# Side-chain changes in a minibinder against a SUF system Fe-S cluster assembly protein

The target is the SUF system Fe-S cluster assembly protein from Pseudomonadota.

Target sequence: MNETLTPYIKKPEGADDKPIESGARPRTPEELRPDIVDALRTVYDPEIPVNIYDLGLIYNFEIDEDYFVDVSMTLTAPGCPVAETFPGIVENAVKSVVGVSDARVELTFDPPWTMDNMSEEAKLELGMI

Starting binder sequence: MSLRMARQIYYAGFFRRRYIMYEREMREVRARGGSDEEYQSLKDRYDLDRMFYEYLRELLAQQ

Predicted complex (target, then binder):
């Protein structure tokens, strides 16, 4: 664990909250959900060649009224060596979504992941169905 | 041969080759007196890959 320096979340001065409402209203948290899902689909599991959303690693996520996103997720195996760094990768992917102010990832292994968590698309791709 | 069967064959081989590698690494960790944590990390990946392999092999056996 080499997390000695900058565990900080800062907004750039004046950039985040600029009214970029050129004829459009700010989106509600629910309107952001598809973009968050798309971001999660860009992150791939290092062991199984499937993105983490379709692999069923995301148990849920909630977007609050301040546009903070709390993600609950797991890994395909509890002893996976990426457990130390993977939450940060997922946080960064979600934070990159326009409209998200911050993101936190909680790893949990209860319940443990199983193949039944996989989407139909993931199963088709691996020949499981 | 269908596309589904081709995928099953390909991924069965993919997971089999890898869990065999993990099995060897687990034996090497024990032989050199490596930590239980190192061994368990390999075992978790071995178990996962073997599970996918066995699932696909069963489908292939059903034809």

All structures and effects on binding described here come from computation, not measurement.

1. Y11F removes the hydroxyl from a tyrosine in the binder's first helix that rests against target L126. Predicted affinity stays about the same. The phenylalanine still meets L126, which suggests that this contact needs no hydroxyl. The starting design remains the current lead.

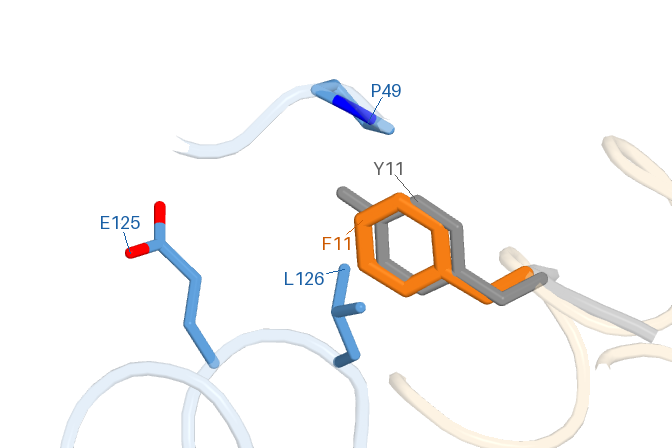
Y11F beside target P49, E125 and L126, with the old side chain in gray, the new one in orange and target residues in blue. Only one of the repeated predictions is pictured each time, with dashes for its possible hydrogen bonds; the discussion ignores those that don't recur across predictions.

2. Y11I replaces the same ring, next to target L126, with a branched aliphatic group. The change is predicted to be harmless but brings no advantage and is not kept. Isoleucine preserves the L126 contact, so a nonpolar surface may suffice here. Elsewhere, binder R7 gains a hydrogen bond to the target backbone and binder Y55 loses one.

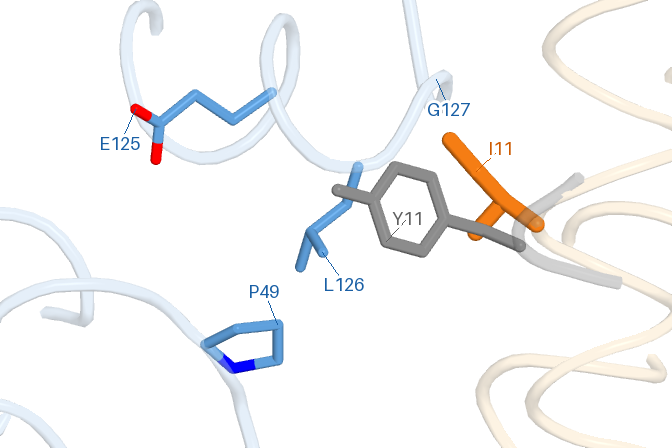
Y11I with target P49, E125, L126 and G127.

3. Y22H alters a first-helix tyrosine that lies against target E47 and hydrogen-bonds to it. The modelled interaction is essentially unchanged, and the current lead stands. Histidine gives up the packing but retains the hydrogen bond, which may be the more useful part of the contact.

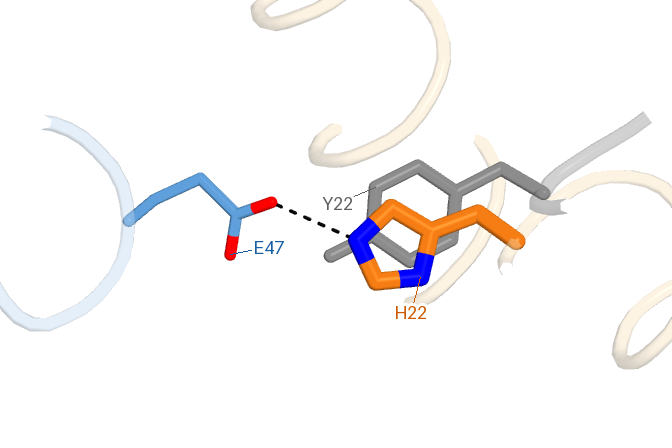
Y22H next to target E47.

4. F52I changes a second-helix residue whose ring touches target I48, W113, M115, M118, L126 and M128. Predicted affinity decreases, so F52 stays. Of this hydrophobic patch, isoleucine reaches only I48. Its branch point, close to the backbone, may suit the helix and the patch poorly, so size need not be the whole explanation.

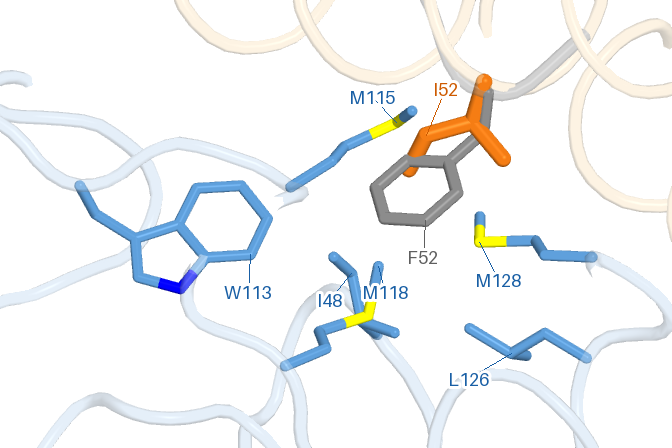
F52I among target I48, W113, M115, M118, L126 and M128.

5. D44S shortens a second-helix aspartate that contacts target A77 and hydrogen-bonds to the backbone of target G79. This is expected neither to help nor to hurt, and it is not adopted. Serine only grazes those residues, implying that the aspartate's contacts with this loop add little.

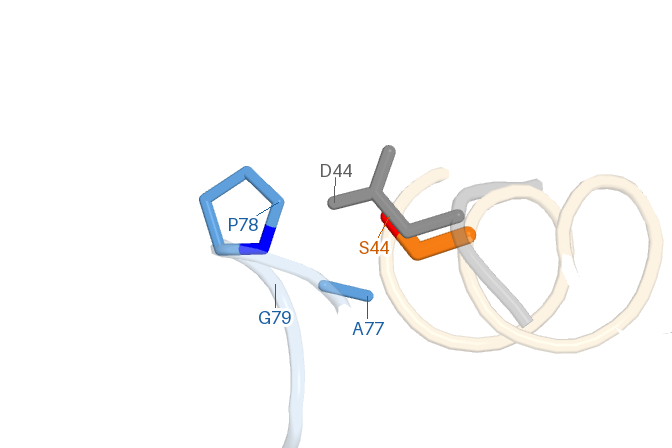
D44S beside target A77, P78 and G79.

6. L56V trims a second-helix leucine that leans on target M128. The modelled interaction gets weaker, and leucine is retained. Valine scarcely reaches target L126 and M128, and binder Y55 loses its hydrogen bond to the M128 backbone. The shorter side chain probably leaves this nonpolar surface less well covered.

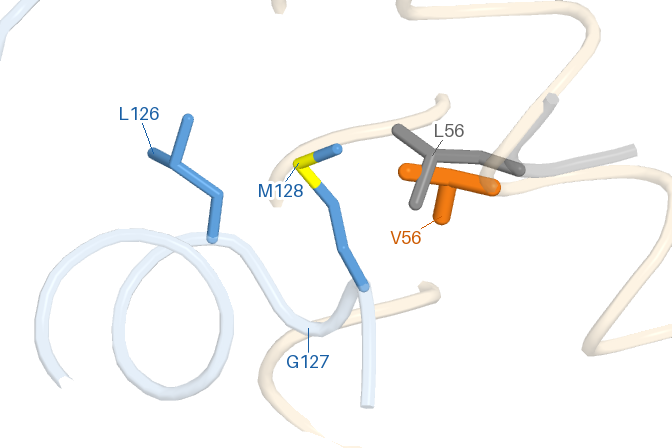
L56V with target L126, G127 and M128.

7. M51Y puts an aromatic ring in place of a second-helix methionine that sits against target W113 and M115. The change is predicted to be harmful and is dropped. Tyrosine holds M115 but loses W113, and binder D44 and L48 also lose some packing. A flexible chain may follow this surface better than a rigid ring.

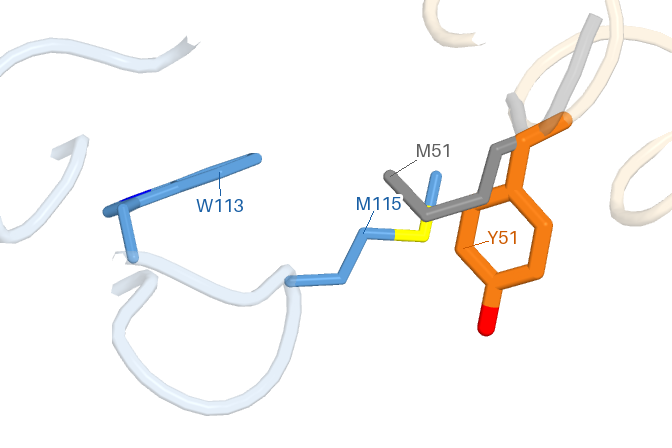
M51Y near target W113 and M115.

8. R7K exchanges one positive side chain for another in the first helix, where arginine touches target E125 and hydrogen-bonds to the backbone of target L124. Predicted affinity increases, making this variant the current lead. Lysine keeps the bond to L124 and settles against target G127, although binder Y55 loses its backbone bond to target M128. The compact amine may fit the end of this target helix more easily.

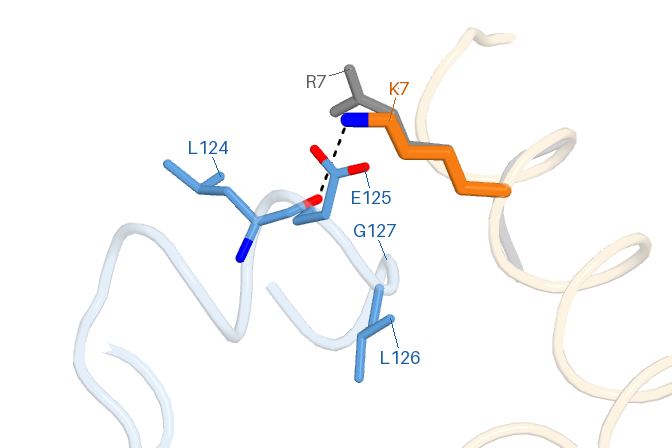
R7K with target L124, E125, L126 and G127.

9. Y55M, made on the lead carrying K7, replaces a second-helix tyrosine in contact with target M115 and M128. It is expected to reduce affinity, so Y55 remains. The new side chain reaches both methionines, but binder M51 loses contact with target W113. The broad ring may help hold the neighbouring packing in place.

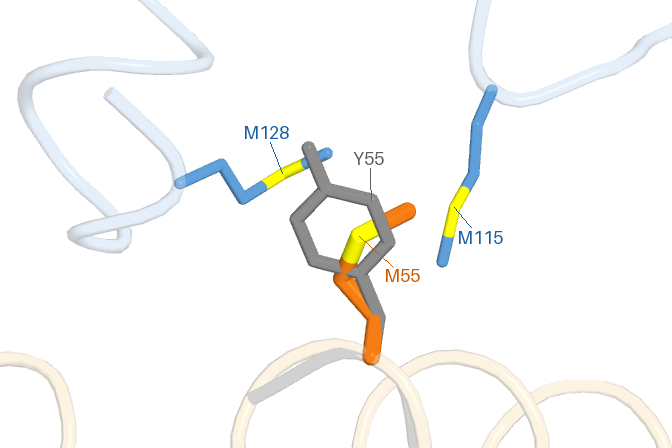
Y55M near target M115 and M128, with the old binder superimposed on the new pose.

10. Q62R adds a positive charge near the end of the second helix, where glutamine makes no lasting contact with the target. Predicted affinity holds steady, and the change is left out. Arginine finds no stable partner either, which probably accounts for the result.

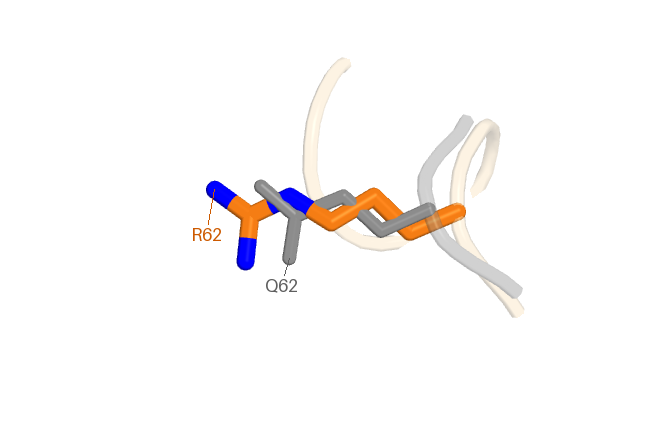
Q62R, with no target residue near enough to be drawn.

11. R18V substitutes a small nonpolar residue for a first-helix arginine that lies along target E47, forms a salt bridge with it and hydrogen-bonds to its backbone. Predicted affinity decreases sharply, and the variant is rejected. It cannot be placed reliably on the target, so its contacts are unknown. Valine offers neither a charge nor a side-chain hydrogen bond, suggesting that the pairing with E47 anchors the binder.

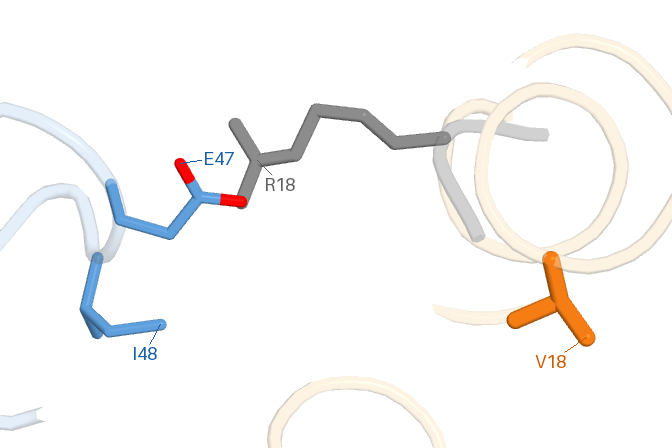
R18V near target E47 and I48, with the variant superimposed on the earlier design's pose.

12. D44S is now made on the lead carrying K7, where the aspartate hydrogen-bonds to the backbone of target G79. The modelled interaction is about as strong as before, and the current lead is unchanged. Serine merely brushes target A77 and P78, so the bond again appears dispensable.

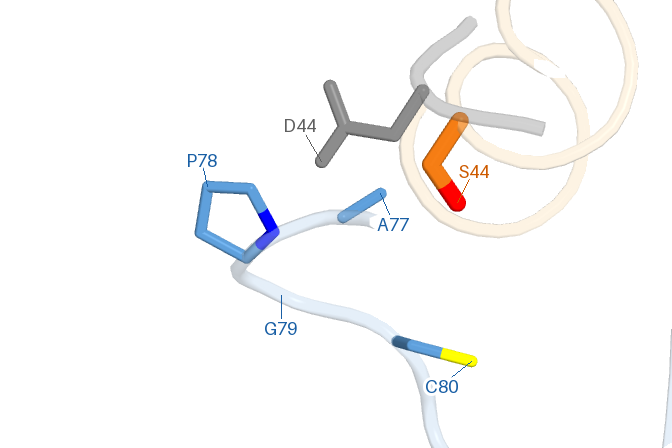
D44S beside target A77, P78, G79 and C80.

13. D49Q neutralizes and lengthens a second-helix aspartate that sits against target E47, also negatively charged. The change is expected to enhance affinity and joins K7 in the current lead. Glutamine hydrogen-bonds to E47, probably turning a repulsion into an attraction. Binder Y11 also gains contact with target P49, while binder R18 loses its packing and backbone bond with E47 but keeps the salt bridge.

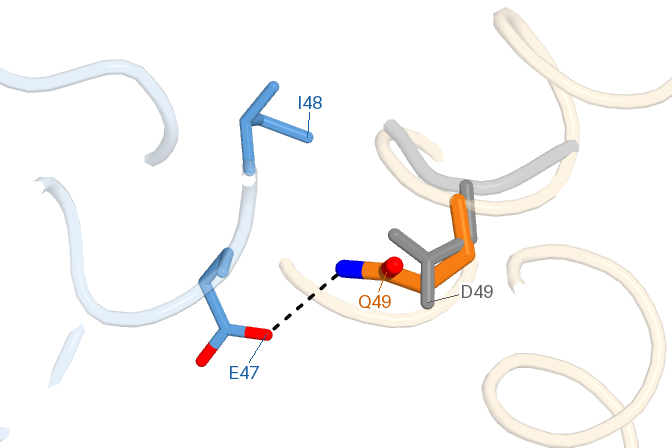
D49Q with target E47 and I48.

14. L48F enlarges a second-helix leucine nestled among target E47, I48 and T76. The modelled interaction gets much weaker, so L48 stays. Phenylalanine touches target T76 and W113 but no longer E47 or I48. The ring is probably too bulky for the space leucine occupies between these loops.

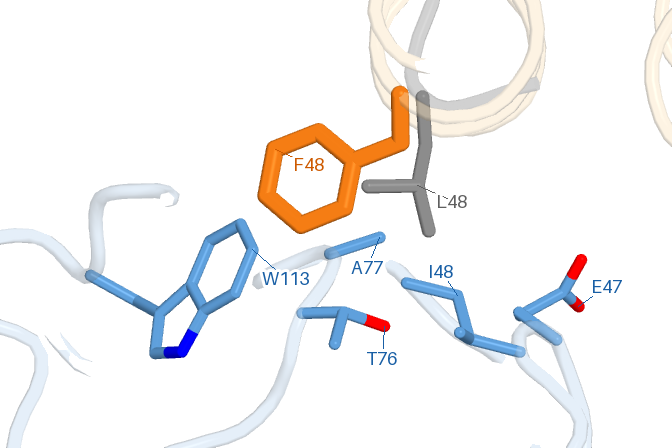
L48F among target E47, I48, T76, A77 and W113.

15. R57M removes a positive charge from a second-helix position that has no persistent contact with the target. This is predicted to be helpful, and the variant becomes the current lead, carrying K7, Q49 and M57. Methionine does not engage the target either, so the contacts do not explain the gain.

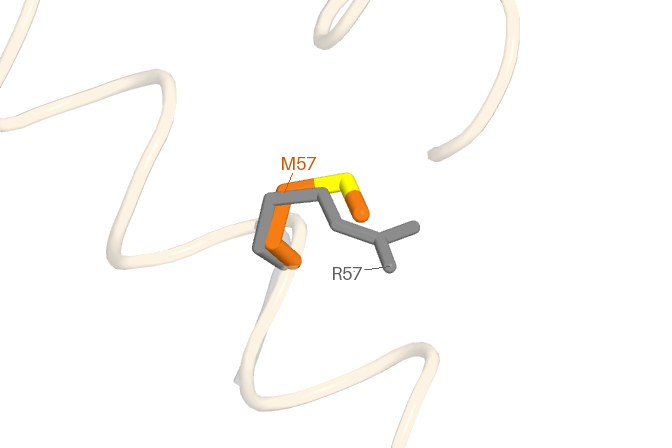
R57M, with no target residue close enough to show.

16. D44S is applied to this new lead, in which the aspartate still bonds to the backbone of target G79. Predicted affinity hardly moves, and D44 is kept. Serine makes only glancing contact with target A77. The agreement across different backgrounds suggests that this position contributes little.

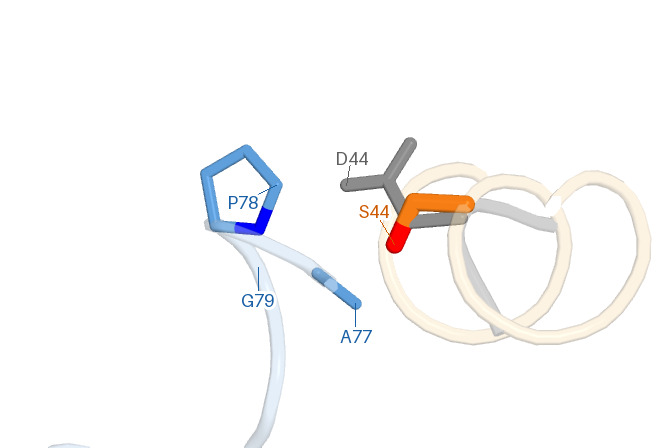
D44S near target A77, P78 and G79.

17. Y11F is revisited now that the tyrosine touches target P49 and L126 and hydrogen-bonds to target E125. The change is expected to have little effect on affinity and is not carried forward. Phenylalanine loses the hydrogen bond but preserves the packing, which points to nonpolar contact as this residue's main role.

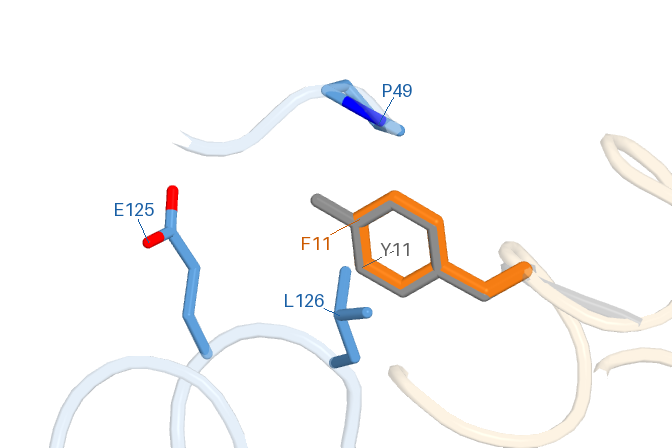
Y11F with target P49, E125 and L126.

18. F52L puts leucine in place of the ring that spans target I48, W113, M115, M118, L126 and M128. It is predicted to be harmless, without improving on the current lead, so F52 remains. Leucine contacts only I48 and M115, and binder F15 loses touch with target I48. Since isoleucine, of equal size, is predicted to hurt, shape or helix preference may matter more than breadth of contact, although the two changes are made on different leads.

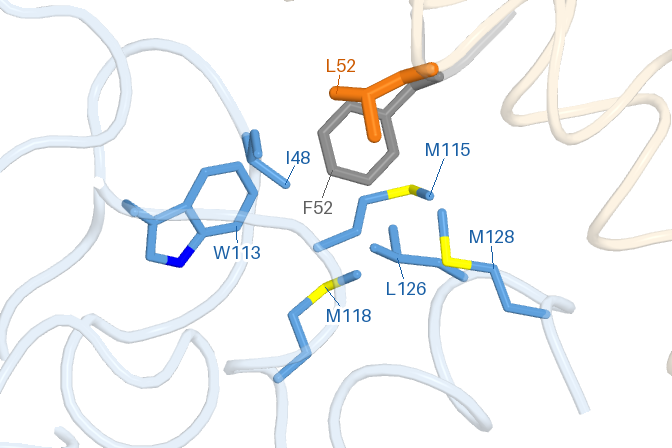
F52L among target I48, W113, M115, M118, L126 and M128.

The best design in the series is R7K/D49Q/R57M, whose modelled interaction is much stronger than that of the starting design and whose interface is predicted with confidence.

Final binder sequence: MSLRMAKQIYYAGFFRRRYIMYEREMREVRARGGSDEEYQSLKDRYDLQRMFYEYLMELLAQQ

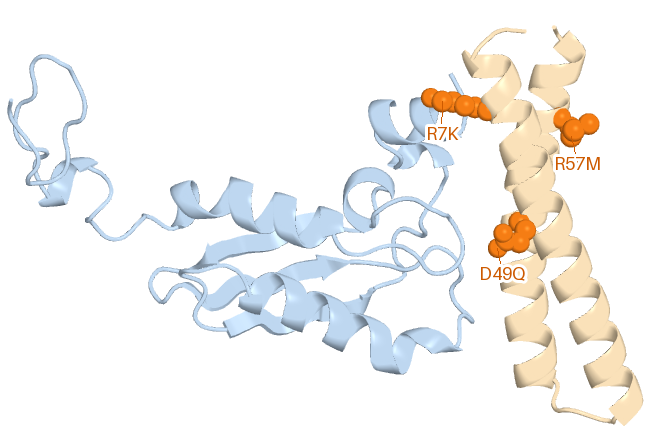
The whole final complex, with the target in pale blue, the binder in pale orange and the side chains that differ from the start as orange spheres.

The predictions favor a binder that surrounds target E47 with complementary partners: arginine at binder position 18 for a salt bridge, neutral glutamine at 49, and a hydrogen-bonding residue such as tyrosine or histidine at 22. At binder position 7, which bonds to the backbone of target L124, they prefer lysine to arginine.

They also favor well-fitted nonpolar side chains against target I48, W113, M115, L126 and M128. On the binder, this means leucine at 48 and 56, methionine at 51, phenylalanine or leucine at 52, and tyrosine at 55. Position 11 accepts tyrosine, phenylalanine or isoleucine, and positions 44 and 62 tolerate the changes tried. Methionine is preferred to arginine at 57 for reasons the contacts do not reveal.

The binder changes to avoid most are valine in place of R18 and a bulky ring at 48, which bring the largest predicted losses. A negative charge at 49, isoleucine at 52, valine at 56, tyrosine at 51 and methionine at 55 are also expected to reduce affinity.